# Variants of a minibinder against a Nocardiopsis polyketide cyclase/dehydrase

The target was a polyketide cyclase/dehydrase from Nocardiopsis: MAGHEIDERGLLSGPNTTERPRTTSTAVYTAHFDAPPDRVFAFCTSRSGLEDSMPGGVRVLRWPEAGFAEGETMVMRWRLAGLLPVRWVGVIDSFEEGDHFTDLQLRGMFRYFRHTHTTAPEGAGTAYTDRVEFASLFGPIVDRTVLRFVMDRMFLQRLARMRELVEAGA

The starting binder was: MTKKELKDMKIFAEAYLLATFVKIVLTDPNPEGEEKALVKKAFKKLDKLLDKLPDSNPIFKNLKKAVRKSFKKLRN

Backbone model:
């Protein structure tokens, strides 16, 4: 089984990924969904919502059983390039039901990764935003070029999948 | 972006993902069996992809340099 999913001492080996490095990059991805904000928010905080909307074979290994709240942790397995397993461990850094939540990487493929999901009413539907602050293991030149390219492709595919799933039940 | 530039960026994106995986495994004191089984193949594919990227681009040059330094540790 996974030997490094969560350190029992609450500390992770390697660099402190929760401390913001001097240089980070920010990307913002927005969409309008023809579905009520409560439905979109419930989708984004669900295990199946994550697994069904993220491209590349994400699988949840541990999920907050009592629901999202600040301090709750989660563990996922990602497959980089469709094949290469990486464990990602996160914590909910900020949460307001029906408004937003932020996940912060404790351990994973980034030097730093902080992702805020926001829902707000927009007409009869929802204005949805993914705001991501990140740094790779390879520094800002890589972050602003190839990692931004990878992020853009992944998140635009995510938004398209989210639209299909949340609007199908509308 | 030209067709050539898009092709190079897609190669670079794959190389970036392979390099990220290799670095994670090499810095893990207790890698899992699946990670161990894949790291040598991932590094070999990464090396081939890096050879396809032009040396005239400083971003590719910097990535190649960083990854190849990590490969020396793998041989020890």
């Amino acid at each position: 089984m996974a030997g490094h999913e969560i350190d029992e001492r609450g500390l992770l080996s390697g660099p402190n990924t929760t401390e913001r490095p001097r240089t980070t990059s920010t990307a913002v991805y927005t969409a309008h969904f023809d579905a009520p904000p409560d439905r979109v928010f419930a989708f984004c905080t669900s295990r199946s919502g994550l697994e069904d909307s993220m491209p590349g074979g994400v699988r949840v290994l541990r999920w907050p059983e009592a629901g999202f709240a600040e301090g709750e942790t989660m563990v996922m397995r990602w497959r980089l390039a469709g094949l290469l397993p990486v464990r990602w461990v996160g914590v909910i850094d900020s949460f307001e039901e029906g408004d937003h939540f932020t996940d912060l990487q404790l351990r994973g493929m980034f030097r730093y990764f902080r992702h805020t999901h926001t829902t707000a009413p927009e007409g009869a539907g929802t204005a949805y935003t993914d705001r991501v602050e990140f740094a790779s293991l390879f520094g800002p030149i890589v972050d602003r070029t190839v990692l931004r390219f990878v992020m853009d492709r992944m998140f635009l595919q995510r938004l398209a999948r989210m639209r299909e799933l949340v609007e199908a039940g509308a | 972006m030209t067709k050539k530039e898009l092709k190079d960026m897609k190669i670079f994106a794959e190389a970036y993902l392979l390099a990220t995986f290799v670095k994670i495994v090499l810095t893990d004191p207790n890698p899992e069996g699946e990670e161990k089984a894949l790291v040598k193949k991932a590094f070999k594919k990464l090396d081939k992809l890096l050879d396809k990227l032009p040396d005239s681009n400083p971003i590719f040059k910097n990535l190649k340099k960083a990854v190849r330094k990590s490969f020396k540790k793998l041989r020890n």

Every structure and binding outcome described here was predicted by computation, and none was measured.

1. The first variant swapped binder methionine 9 to glycine and phenylalanine 21 to alanine, and was predicted to bind about as well as the starting design, which remained the template for further swaps. Both positions lay in helix 1. Gly9 lost target Val146 and only grazed Phe149, while Ala21 kept target Leu84 and traded Pro85 for Leu80. The binder shifted, and new contacts may have offset the smaller side chains.

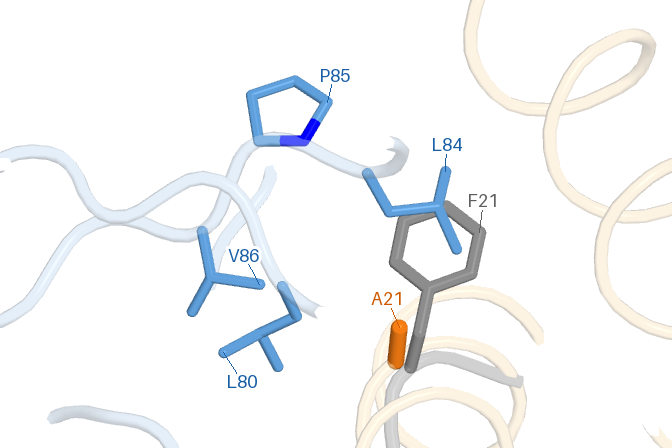
Phenylalanine 21 to alanine, with the old side chain gray, the new one orange, and target Leu80, Leu84, Pro85 and Val86 blue. Throughout, dashed lines are the polar contacts of just the one model drawn; the text counts only contacts that most of the models share.

2. With leucine 6 to methionine and lysine 23 to valine, the binder was expected to grip the target less well than the template. Position 6 let go of target Phe149. Val23 still lay against target Leu137 and Phe138, but had no amine to hydrogen-bond to the Leu137 backbone. Either loss could have mattered.

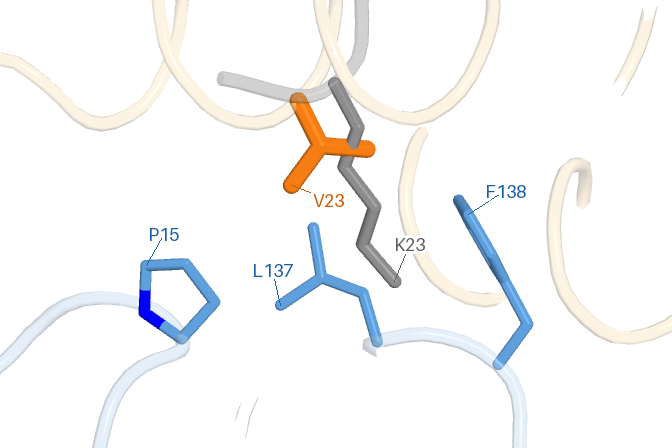
Lysine 23 to valine, beside target Pro15, Leu137 and Phe138.

3. In the presence of glutamate 32 to valine, predicted binding appeared essentially unaffected. This loop swap removed a salt bridge to target Arg87, suggesting that the pair contributed little, or that new helix 3 contacts with target Ile141 and Phe138 compensated.

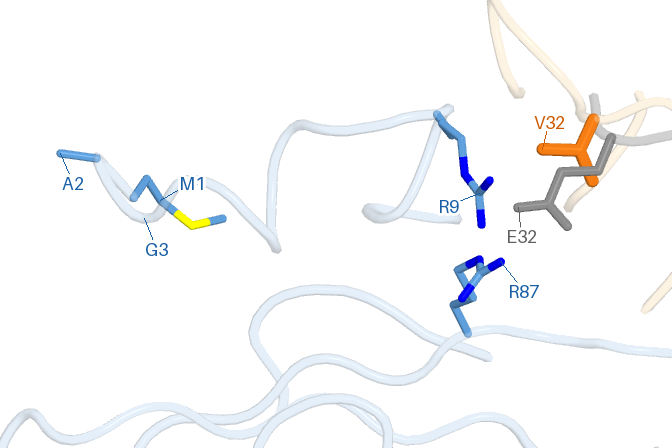
Glutamate 32 to valine, with target Arg9 and Arg87.

4. The leucine 18 to tyrosine variant was predicted to bind better, and became the template. Leu18, in helix 1, had rested on target Leu84; tyrosine kept that contact and also reached Ala81. The larger ring probably covered this hydrophobic patch more fully.

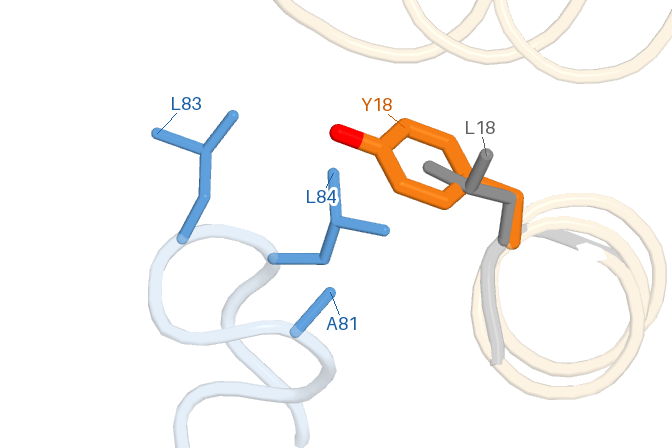
Leucine 18 to tyrosine, beside target Ala81, Leu83 and Leu84.

5. With leucine 6 to aspartate, the binder's modelled grip was about the same, and the swap was not kept. Near the start of helix 1, packing against target Phe149 gave way to a salt bridge with Arg153, apparently an even trade.

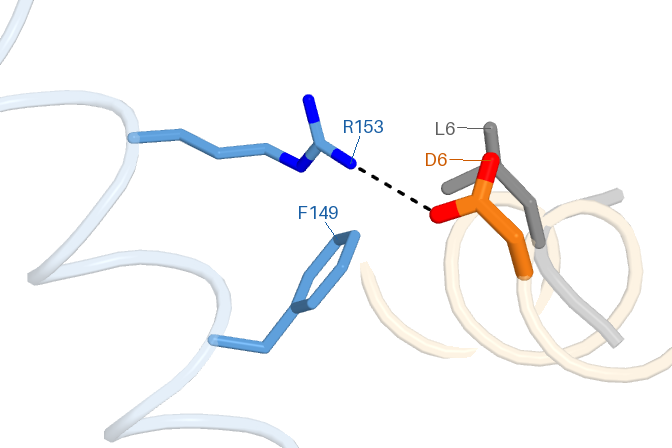
Leucine 6 to aspartate, beside target Phe149 and Arg153.

6. With phenylalanine 21 to leucine and proline 29 to serine present, computed binding appeared diminished. Leu21 traded target Pro85 for Leu83, while loop position 29 made no lasting contact in either form. The binder moved, taking Tyr18 off target Leu84 and breaking the hydrogen bond from its Lys23. Those losses may explain the decline, though neither swap could be singled out.

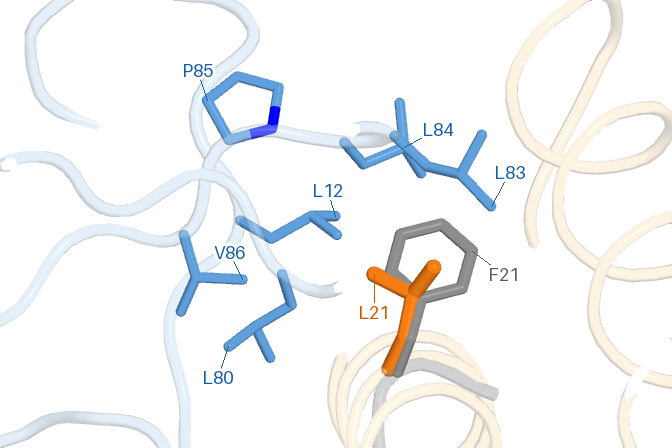
Phenylalanine 21 to leucine, near target Leu83, Leu84 and Pro85.

7. The isoleucine 24 to tyrosine variant was predicted to bind about as well as the template, which stayed unchanged. Late in helix 1, Tyr24 kept target Val86, exchanged Met109 for Gly108 and hydrogen-bonded to the Arg87 backbone. The new bond may only have repaid the lost packing.

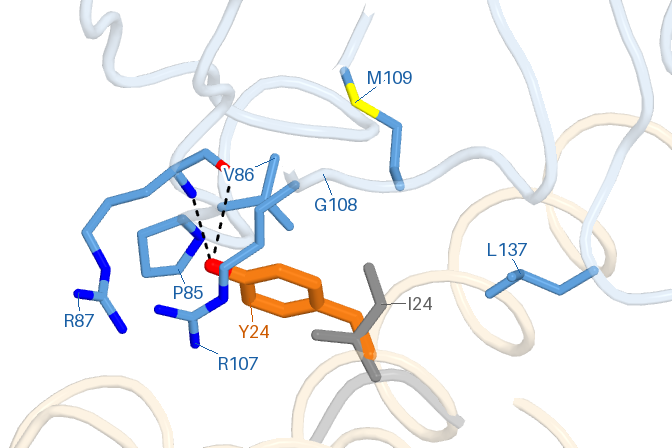
Isoleucine 24 to tyrosine, among target Val86, Arg87, Gly108 and Met109.

8. With aspartate 28 to glutamate and alanine 66 to tryptophan, the expected grip was much the same, and neither swap was carried forward. Loop residue 28 gave up its salt bridge to target Arg107 and leaned on Leu12 instead. In helix 3, Trp66 reached target Phe138. The effects may have cancelled, or both may have been small.

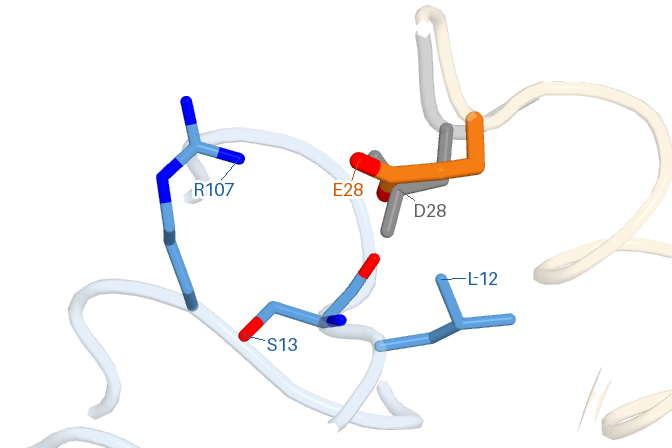
Aspartate 28 to glutamate, near target Leu12, Ser13 and Arg107.

9. In the presence of leucine 17 to tyrosine and leucine 63 to phenylalanine, predicted binding appeared enhanced, and both swaps entered the template. Tyr17 kept target Leu80 and Ala81 and added Val150. In helix 3, where Leu63 had made no stable contact, Phe63 met target Val142 and Val146. Both rings extended onto the target's hydrophobic helical surface, a plausible source of their joint gain.

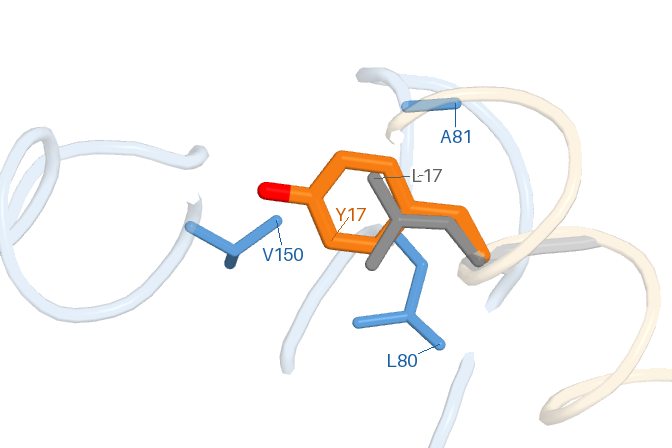
Leucine 17 to tyrosine, beside target Leu80, Ala81 and Val150.

10. The variant with threonine 20 to phenylalanine and phenylalanine 63 to tryptophan was predicted to bind far worse. Phe20, in helix 1, left target Leu80 and spread over Val86, Gly108 and Leu137, while Trp63 lost target Val146. Binder Lys23 also lost its hydrogen bond. The extra bulk probably disturbed an already close fit.

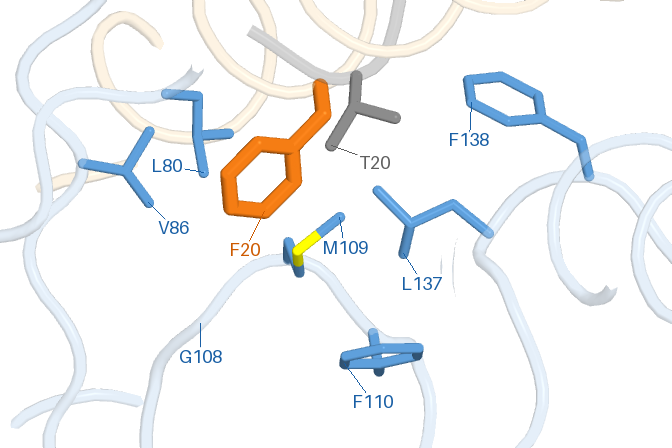
Threonine 20 to phenylalanine, among target Leu80, Val86, Met109 and Leu137.

11. With alanine 19 to leucine and leucine 38 to glutamate, the modelled grip was much weaker. Leu19 still touched target Phe138, but residue 38, in helix 2, moved from target Pro85 to Leu84 as the binder shifted. Crowding at position 19 or a carboxylate against a greasy surface could each have been responsible.

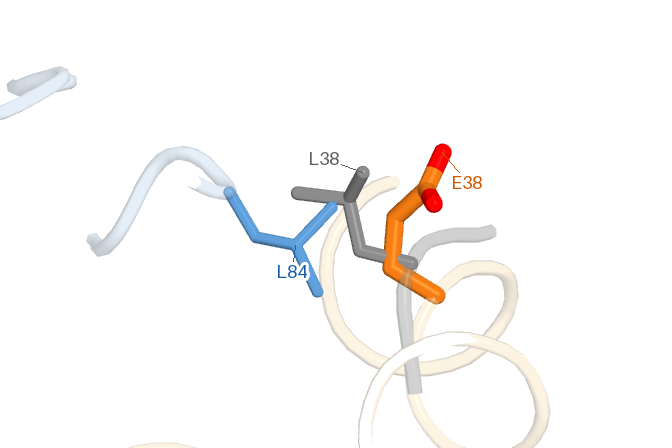
Leucine 38 to glutamate, beside target Leu84, with the old binder laid onto the new pose.

12. In the presence of phenylalanine 12 to alanine, computed binding appeared stronger, and this variant became the template. Ala12 kept target Val146 but lost Thr145. Earlier in helix 1, Leu6 and Lys10 gained contact with target Phe149, and binder Met9 with target Val146. Removing the ring seemingly let that end of the helix settle closer.

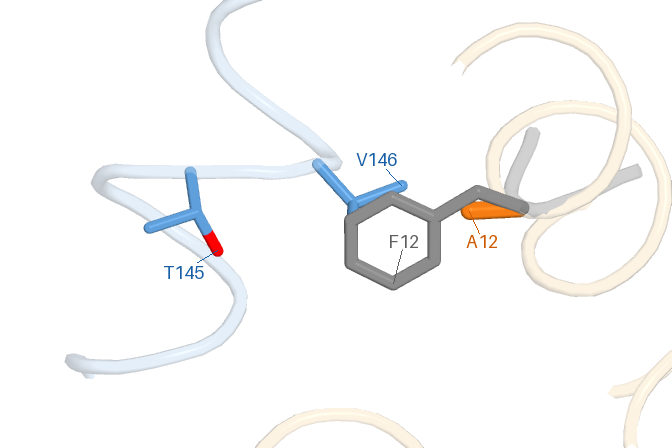
Phenylalanine 12 to alanine, beside target Thr145 and Val146.

13. The variant returning tyrosine 17 to leucine was predicted to bind about the same, so Tyr17 stayed. Leucine held target Leu80 and Ala81 without reaching Val150, and binder Tyr18 regained target Ala81. This hinted that Phe63 had mattered more in variant 9, although the template had since changed.

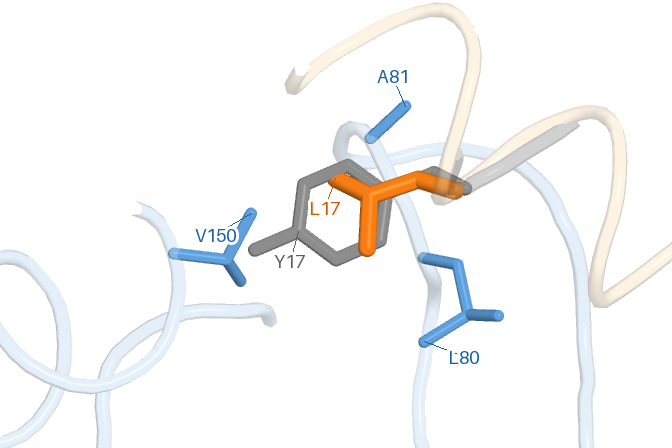
Tyrosine 17 to leucine, beside target Leu80, Ala81 and Val150.

14. With tyrosine 18 to proline and alanine 19 to glycine, the binder was expected to grip far less well. It could not be placed reliably on the target, so there were no contacts to interpret. Proline interrupts helical hydrogen bonding and glycine loosens the backbone, so the pair likely destabilized helix 1.

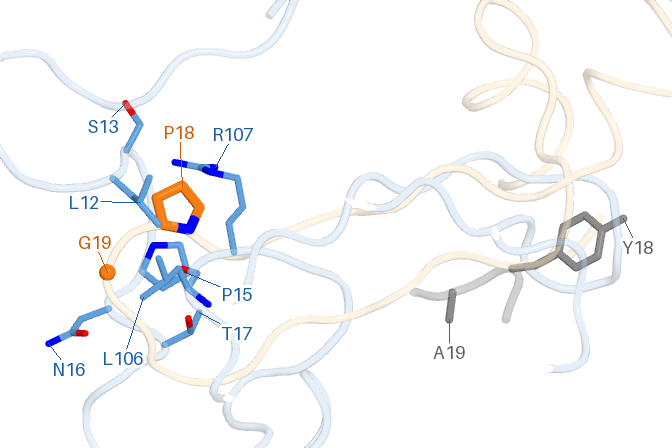
Tyrosine 18 to proline and alanine 19 to glycine, laid onto the template's pose, with target Leu12, Pro15 and Arg107.

15. In the presence of tyrosine 16 to histidine, predicted binding appeared largely unchanged, and the template kept tyrosine. The smaller ring held target Phe138 but lost Ser136, Val142 and Leu147. The contacts did not explain why this cost so little.

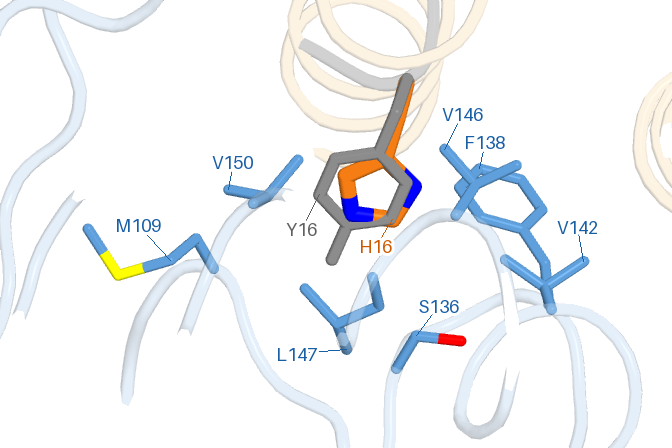
Tyrosine 16 to histidine, among target Ser136, Phe138, Val142 and Leu147.

16. The variant with isoleucine 24 to lysine and phenylalanine 63 to isoleucine was computed to bind about as well as the template, and was not adopted. Lys24 left target Val86 and Met109, lay against Leu137 and hydrogen-bonded to the Gly108 backbone. Ile63 kept target Val146 and traded Val142 for Thr145, suggesting that a nonaromatic hydrophobe could also serve there.

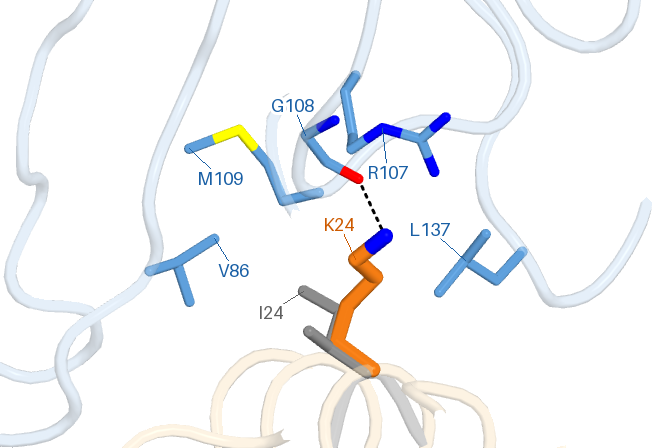
Isoleucine 24 to lysine, among target Val86, Gly108, Met109 and Leu137.

17. With tyrosine 16 to arginine and threonine 20 to leucine, the predicted grip was far weaker. Arg16 retained only target Leu147 and brought a charge into hydrophobic surroundings. Leu20 pushed onto target Leu137 and Phe138, and binder Lys23 lost its hydrogen bond, as in variant 10. That repetition pointed to bulk at position 20, but the arginine could equally have contributed.

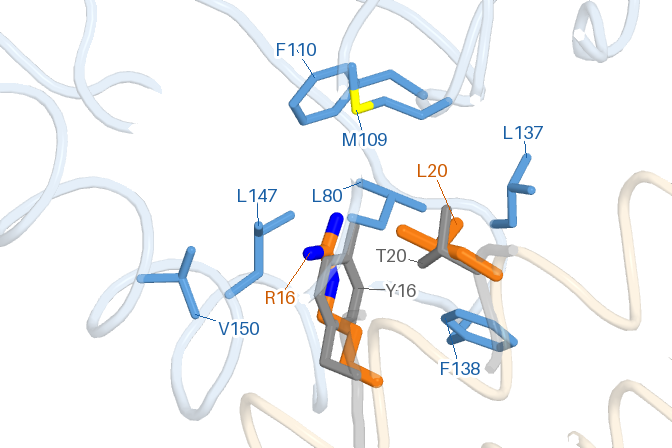
Tyrosine 16 to arginine and threonine 20 to leucine, among target Met109, Leu137, Phe138 and Leu147.

The best design overall was variant 12, which carried Ala12, Tyr17, Tyr18 and Phe63. It was predicted to bind far better than the start, with a confidently modelled interface.

Its sequence was: MTKKELKDMKIAAEAYYYATFVKIVLTDPNPEGEEKALVKKAFKKLDKLLDKLPDSNPIFKNFKKAVRKSFKKLRN

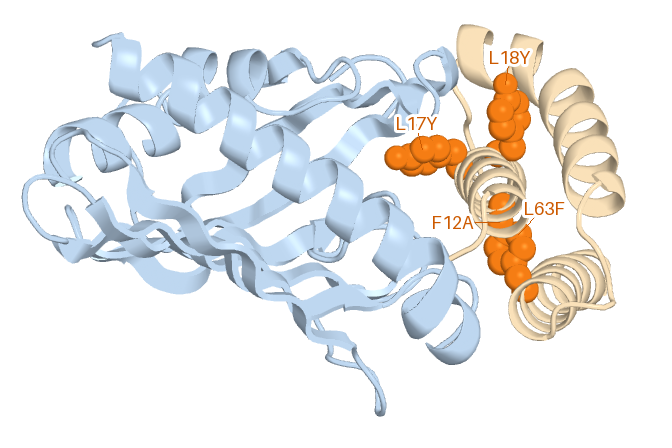
The final complex, with the target pale blue, the binder pale orange, and side chains that differ from the start as orange spheres.

The predictions favored a largely hydrophobic interface carried by binder helix 1. Leu6, Met9, Lys10 and Ala13 gathered around target Phe149, and a small residue did better than a ring at binder position 12. Tyr18 and Phe21 covered target Leu84, tyrosine or leucine at 17 suited target Leu80 and Ala81, and tyrosine or histidine at 16 suited target Phe138. From helix 3, the models favored a hydrophobe at 63 that reached target Val146. Binder position 24 was permissive, and making or breaking individual salt bridges changed little.

The favored designs also kept Ala19 and Thr20 small, Leu38 nonpolar, and Lys23 hydrogen-bonded to the backbone of target Leu137. The evidence for these came from paired swaps, so no single cause was established. With that caution, the predictions argued against bulk at binder positions 19 and 20, tryptophan at 63, charge at 16 or 38, and proline with glycine in the middle of helix 1.